Mutations in a nanobody designed against a Bacillales UDP-sugar hydrolase

The target, a UDP-sugar hydrolase from Bacillales, has the sequence MNDYIAAMRKVIGHEMLLTVGCGAIIEDEHGRALFQKRTDHEQWGIPGGLLEIGEKVEDALIREVREETGLEIRNVSLFGIYSGEKGFAQYENGDKVFSIQLVFRTTQYDGVLQTSAEGSELSFRHKNNIPQEVNPHQLPFIEDWAAGVQTPVIK

The starting binder, a nanobody of 121 residues, has the sequence QVQLQESGGGLEQPGGSLRLSCATSGVRASRLSMGWYRQAPGKQRELVATFIFFGEPEYADFVEGRFTISRDNAKNTVYLQMNGLRPEDTAVYYCHAKRFRGFDLEYKVYWGQGTQVTVSS

Modelled complex:
Amino acid sequence: MNDYIAAMRKVIGHEMLLTVGCGAIIEDEHGRALFQKRTDHEQWGIPGGLLEIGEKVEDALIREVREETGLEIRNVSLFGIYSGEKGFAQYENGDKVFSIQLVFRTTQYDGVLQTSAEGSELSFRHKNNIPQEVNPHQLPFIEDWAAGVQTPVIK
Amino acid sequence: QVQLQESGGGLEQPGGSLRLSCATSGVRASRLSMGWYRQAPGKQRELVATFIFFGEPEYADFVEGRFTISRDNAKNTVYLQMNGLRPEDTAVYYCHAKRFRGFDLEYKVYWGQGTQVTVSS
């Protein structure tokens, strides 16, 4: 995937690049969801990553969750599809992206939590105790999850 | 912590060869967009070789077919095979990586510490 992004930048420069991400709301038996704290800016979010070219969405989700958390998830269902203003980012080098996020939910997982080098902490959190410093790009679906909205959400 | 470590530099004669290695830790090399840069004394850092679409290599014009970039994902290592070395290839060679975490909309750039390549005149 990162080779794809780099190659596109050579063709389009700093112009808006469309990407597709996927992430998982992984709930335990107490209705808490798994959050991950990043080491580089210490913001919290749910596990996820980019789809690779040609990859099925569920395969990408399972791969990303395993790599980020050590967990093997199963029996995912669509929580929502998120687009709009929180999908935009511009970086210091001038590159611009717009990302559509495919958010899934599951209560079924195996394995032992393990942090990656890009994450400093993994924590299951209640809907009423969401981490204070959440990645702003993830707020739309984290807030919808906490509010118990009807799924799937299309925004 | 994501880290890049170069090795394989040294002193060579014109026409000689060196193989540079860049080992990655903290994330699999397959999740990074990786390449090689160099910086000669008094000059700006410049691209030498990188991977593009589907893992195809791309080279700066000055390489003139003499260098080959490759990767071994099982070893989390990217290589630069340098043949036909010339005195103007004398520089510090840097491994470079980009990481885009698209679900987080986060972008990071990583540099190695560099390895010196010296080609006698």

The site comprises a pocket lined by target residues including Gly21 to Gly23, Ile46 to Gly49, Gln101 and Phe141, a rim bearing Arg38, Asp40, Tyr91 and Glu118, and the N-terminal helix. The binder's CDR3 reaches into the pocket, while CDR1 and CDR2 lie toward the helix. Numbering is sequential along each chain and follows no antibody scheme. All structures and outcomes are computed, and none is measured. Each trial mutates the incumbent, the best binder so far, and is compared with it.

In the first trial, Met34Tyr+Tyr107Trp, predicted affinity declines from that of the starting design. Position 34 in CDR1 only grazes target Asp3 with either side chain. In CDR3, Trp107 keeps the tyrosine's packing on target Tyr91 and also reaches Ile5. The contacts do not explain the decline.

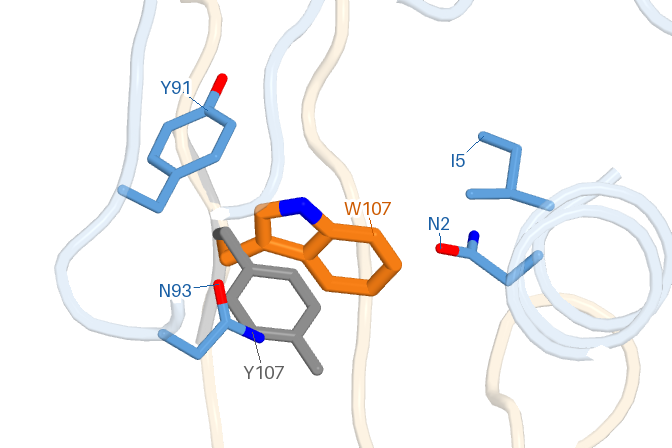
Tyr107Trp near target Ile5 and Tyr91, with the old side chain gray, the new one orange and target residues blue. Only one of the repeated predictions is pictured each time, with dashes for its possible hydrogen bonds; a bond that most other predictions lack is treated as absent in the text.

After Phe103Trp+Leu105Tyr+Lys108Asn, modelled binding is far worse than the incumbent's, and no reliable pose emerges. In the incumbent's CDR3, Phe103 fills the pocket, Leu105 rests against target Gly87, Ala89, Ser99 and His137, and Lys108 lies on Asp40. The larger rings may overcrowd these spaces, although no single mutation can be blamed.

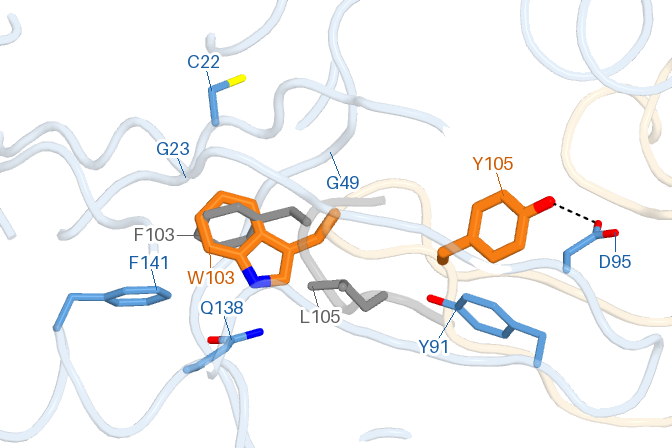
Phe103Trp+Leu105Tyr among target Cys22, Gly49, Tyr91 and Phe141.

The binder with Leu32Tyr+Phe53Asn+Phe54Glu+Tyr107Leu is expected to bind more tightly than the incumbent, and replaces it. In CDR1, Leu32 merely brushed target Asn2 and Asp3, whereas Tyr32 packs against Glu118 and hydrogen bonds to it. In CDR2, position 53 trades target Tyr4, Ala7 and Met8 for Met1, which Glu54 just reaches. Leu107 keeps target Tyr91 and adds Asp95. Binder Lys98 gains a salt bridge to Asp95, while binder Arg71 loses one to Asp3 and binder Arg31 loses its hydrogen bond to Asn2. The new polar pairings plausibly outweigh the losses, but the credit cannot be divided.

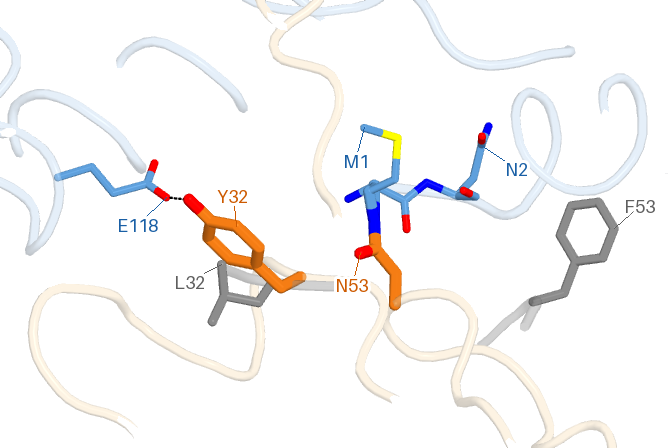
Phe53Asn+Leu32Tyr near target Met1, Asn2 and Glu118, with the old binder laid onto the new pose.

Phe100Lys+Leu105Trp+Tyr110Met is predicted to impair binding severely, leaving the binder without a dependable placement. In the incumbent, Phe100 covers a largely hydrophobic patch of target Ile5, Thr19, Leu50, Tyr91 and Val97, where a charged lysine would be poorly accommodated. Trp105 again puts a large ring in the leucine's place, whereas Tyr110 had little contact to lose.

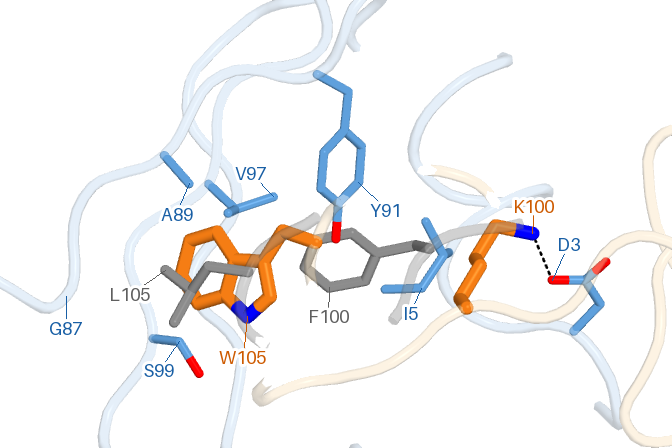
Leu105Trp+Phe100Lys near target Ile5, Ala89, Tyr91 and Val97.

For Phe100Leu+Leu107Ile+Lys108Tyr, computed affinity falls far below the incumbent's, and the pose is uncertain. Leucine preserves the hydrophobicity of position 100 but lacks a flat ring, and Tyr108 cannot form the salt bridge that Lys108 now makes with target Asp40. Either loss may matter, as may the altered branching at 107, beside target Tyr91.

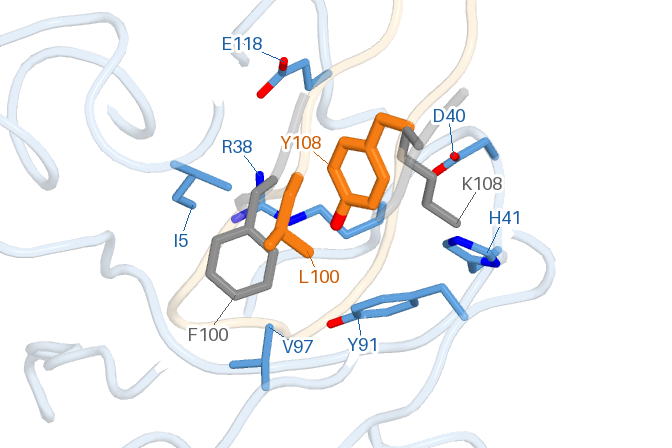
Phe100Leu+Lys108Tyr near target Ile5, Asp40 and Tyr91.

Binding after Val27Pro+Phe100Met+Phe103Asp+Glu106Arg is modelled as much weaker than the incumbent's, with no credible complex. Val27 in CDR1 is peripheral, and Glu106 hydrogen bonds to target His41. The likelier liability is the removal of both phenylalanines, particularly since Asp103 would bury a charge where a ring had packed.

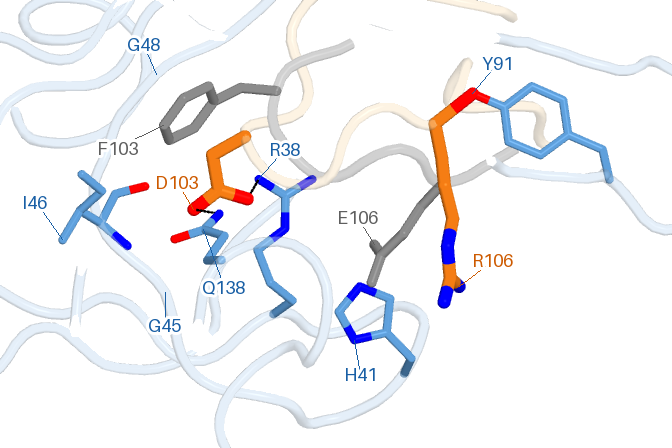
Phe103Asp+Glu106Arg near target Arg38, His41, Ile46 and Gly48.

The Arg99Asn+Phe100Trp+Asp104Thr+Lys108Asn variant is expected to bind far less tightly than the incumbent and cannot be placed with confidence. Neutral side chains remove the charges that pair binder Arg99 with target Glu68 and Glu118, binder Asp104 with target Arg38, and binder Lys108 with target Asp40. These losses obscure whether tryptophan itself could fit at 100.

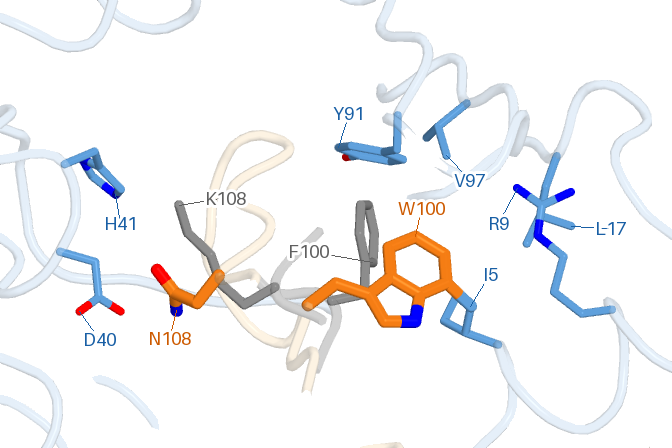
Phe100Trp+Lys108Asn near target Ile5, Asp40, Tyr91 and Val97.

Arg101Gly+Phe103Thr+Asp104Gly+Glu106Met probably weakens binding greatly, as the model finds no trustworthy pose. The incumbent's Arg101 forms salt bridges with target Asp40 and Glu118, and its Asp104 with Arg38. Glycines abolish these pairings and presumably loosen the loop, while threonine is too small to fill the pocket.

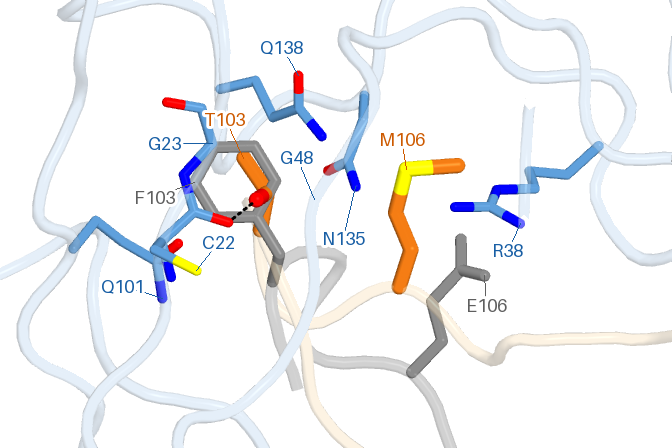
Phe103Thr+Glu106Met near target Cys22, Arg38, Gly48 and Gln101.

With Ile52Pro+Lys98Gly+Asp104Glu+Lys108Thr, predicted affinity drops far below the incumbent's, although a pose survives. Pro52 packs on target Ala6, but Gly98 gives up the salt bridge to Asp95, and Thr108 offers Asp40 a hydrogen bond in place of a charge. Glu104 keeps the backbone hydrogen bond to target Asn135 while losing Arg38 and Gln138. Binder Arg101 also exchanges target Asp40 for Glu68. The combined loss of charge pairs is a plausible cause.

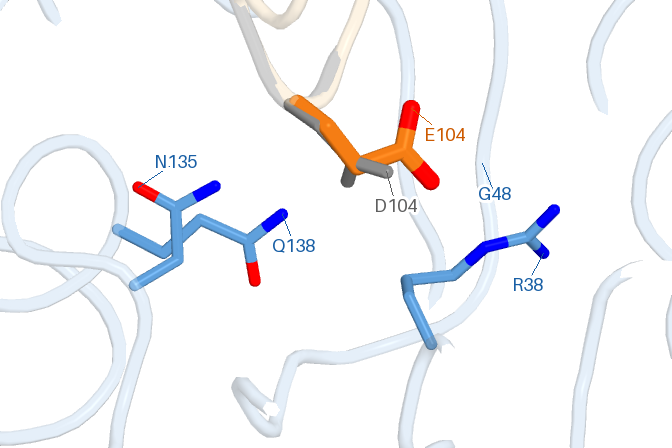
Asp104Glu among target Arg38, Gly48, Asn135 and Gln138.

After Arg28Lys+Glu106Arg+Leu107Ile, modelled binding is worse than the incumbent's. Position 28 loses only a marginal contact. Arg106 stays against target His41 and hydrogen bonds to Gln43, while Ile107 keeps Tyr91 but leaves Asp95. Binder Lys98 and Lys108 both lose their salt bridges, which may cost more than the new contacts return.

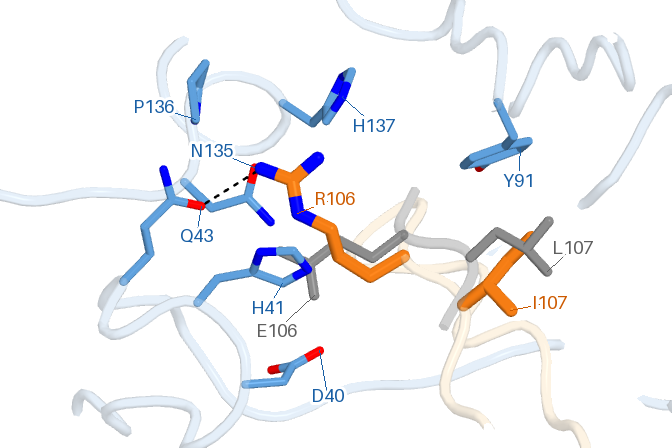
Glu106Arg+Leu107Ile near target Asp40, His41, Gln43 and Tyr91.

The binder carrying Phe100Tyr+Leu105Val+Leu107Ile+Lys108Phe is expected to bind less tightly than the incumbent. The pose shifts, with Tyr100 hydrogen bonding to target Asn93 and Asp95 but leaving Thr19, Leu50 and Val97. The shorter Val105 loses target Gly87 and Ser99, Ile107 trades Asp95 for Asn93, and Phe108 packs on Asp40 and Glu118 without pairing with either charge. Binder Lys98 and Arg101 also lose salt bridges. The added hydrogen bonds apparently do not compensate.

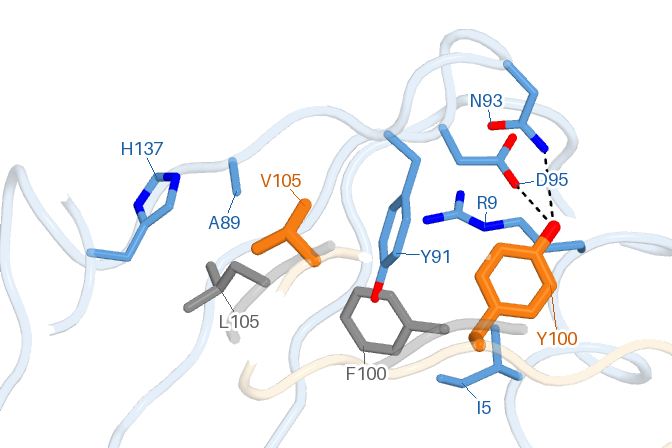
Phe100Tyr+Leu105Val near target Ile5, Ala89, Asn93 and Asp95.

Arg28Asn+Arg101Ser+Leu107Ile is predicted to damage binding heavily, and the binder has no convincing pose. Arg28 scarcely meets the target, and Ile107 has appeared in complexes that kept a pose. Suspicion therefore falls on Ser101, which is too short and uncharged to bridge target Asp40 and Glu118.

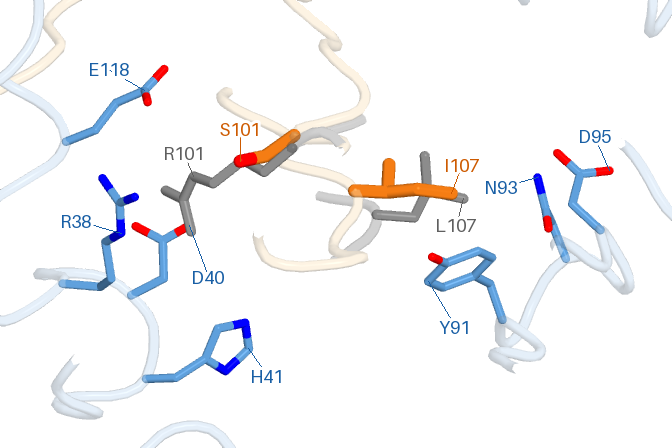
Arg101Ser+Leu107Ile near target Asp40, Tyr91 and Glu118.

Computed affinity for Arg31Lys+Arg101His+Phe103Tyr+Asp104Asn lies far below the incumbent's, without a reliable structure for the complex. Lys31 retains the charge that meets target Glu64, Glu67 and Glu68, but His101 and Asn104 largely or wholly forfeit theirs. Tyr103 adds a hydroxyl for which the pocket may have no room. Mutations that look conservative can thus be costly together.

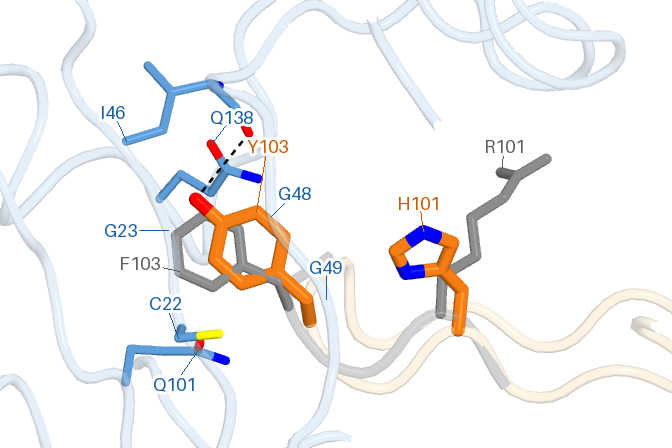
Phe103Tyr+Arg101His near target Cys22, Ile46, Gly49 and Gln101.

Binding after Tyr32Arg+Phe103Asn+Leu105Ile is modelled as far poorer than the incumbent's, and the placement is again unresolved. Arginine could in principle pair with target Glu118, the partner of Tyr32. However, the small, polar Asn103 would leave much of the pocket empty, and the β-branched Ile105 may sit differently against target Ala89 and His137.

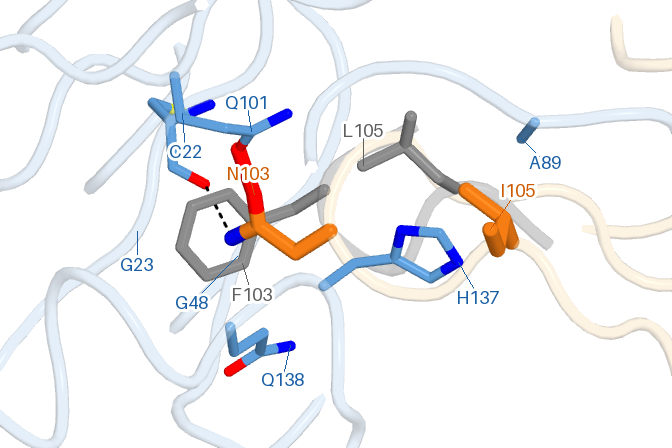
Phe103Asn+Leu105Ile near target Cys22, Ala89, Gln101 and His137.

The Asn53Tyr+Lys98Arg+Arg101Asp+Glu106Tyr variant is expected to hold the target less tightly than the incumbent. Tyr53 leaves target Met1, Arg98 pairs with Asp3 instead of Asp95, and Tyr106 packs on His41 and hydrogen bonds to Gln43. Asp101 exchanges salt bridges with target Asp40 and Glu118 for one with Arg38, and approaches the like charge of Glu68. Binder Tyr32 also loses its hydrogen bond. A pose can evidently survive without Arg101, perhaps because this rim offers partners of both signs.

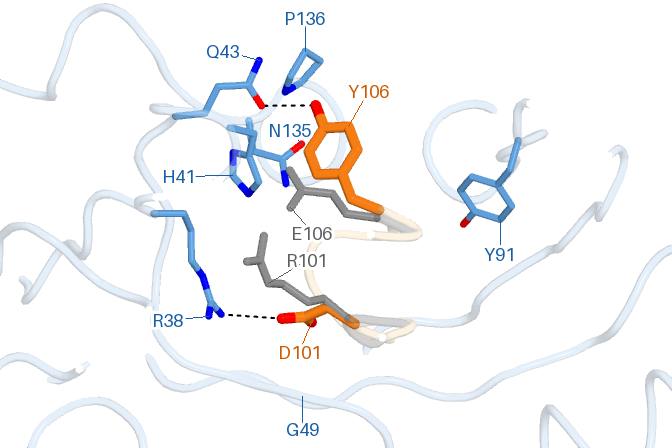
Glu106Tyr+Arg101Asp near target Arg38, His41 and Gln43.

Ser33Thr+Glu58Asp is predicted to improve binding, and the variant becomes the incumbent. Ser33 in CDR1 had no persistent contact in the previous incumbent, whereas Thr33 hydrogen bonds to target Asp3 and packs on Ala6, as its hydroxyl and added methyl allow. The shorter Asp58 in CDR2 preserves the packing and salt bridge with target Lys10. The contacts point to threonine, although neither mutation is tested alone.

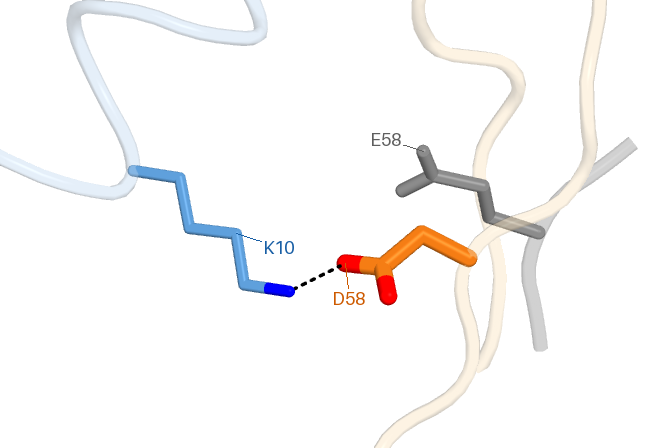
Glu58Asp beside target Lys10.

With Gly102Ala+Asp104Glu+Glu106Ile, predicted affinity rises above the incumbent's, and all three mutations are retained. Ala102 keeps the backbone hydrogen bond to target Gln101 and adds packing on Leu50, which binder Phe100 relinquishes. Ile106 packs on target His41, giving up a hydrogen bond but removing a negative charge near Asp40. Glu104 loses target Gln138, which now hydrogen bonds to the backbone of binder Phe103, and binder Lys108 swaps its salt bridge for a hydrogen bond to the Asp40 backbone. Unlike in the ninth trial, Glu104 keeps the salt bridge to target Arg38, so its effect appears to depend on the accompanying mutations.

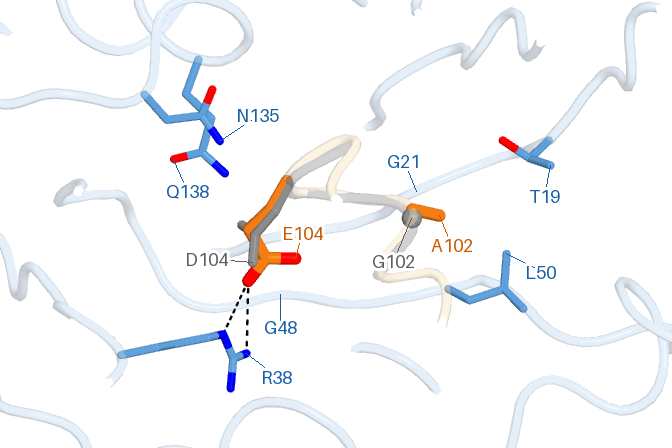
Asp104Glu+Gly102Ala near target Arg38, Leu50, Asn135 and Gln138.

This design is the best overall and is predicted to bind far better than the start, with moderate confidence in its interface. It carries Leu32Tyr+Ser33Thr+Phe53Asn+Phe54Glu+Glu58Asp+Gly102Ala+Asp104Glu+Glu106Ile+Tyr107Leu. The hydrogen bonds first seen for Tyr32 and Thr33 do not persist in its model, which warrants caution about their role.

Its sequence is QVQLQESGGGLEQPGGSLRLSCATSGVRASRYTMGWYRQAPGKQRELVATFINEGEPDYADFVEGRFTISRDNAKNTVYLQMNGLRPEDTAVYYCHAKRFRAFELILKVYWGQGTQVTVSS

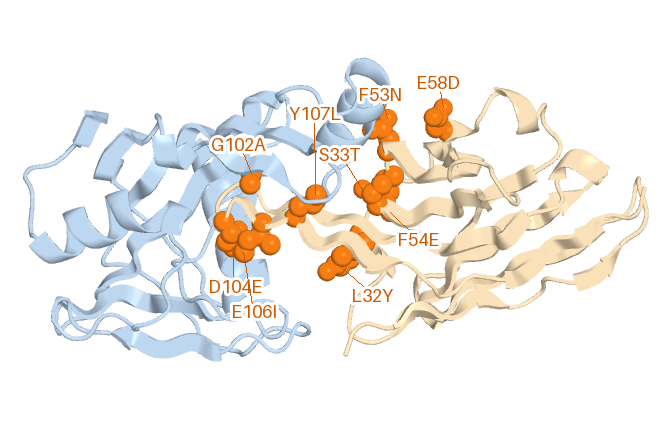
The final complex, with the target pale blue, the binder pale orange and side chains that differ from the start as orange spheres.

The predictions favor a hydrophobic CDR3 core, with Phe103 in the pocket, Phe100 over target Ile5, Tyr91 and Val97, and Leu105 against target Ala89 and His137. Every variant that replaces one of these fares worse, and none lacking Phe103 keeps a reliable pose, although each carries other mutations too. Around the core, the models prefer Lys98 facing target Asp95, Arg99 facing Glu118, Arg101 and Lys108 facing Asp40, and acids at 104 and 58 facing Arg38 and Lys10. Predicted gains accompany modest packing groups at binder positions 33, 102, 106 and 107. The changes to avoid, on this computed evidence, are resizing the core side chains or making them polar, substituting isoleucine for Leu107, and removing several of the rim's charge pairs at once.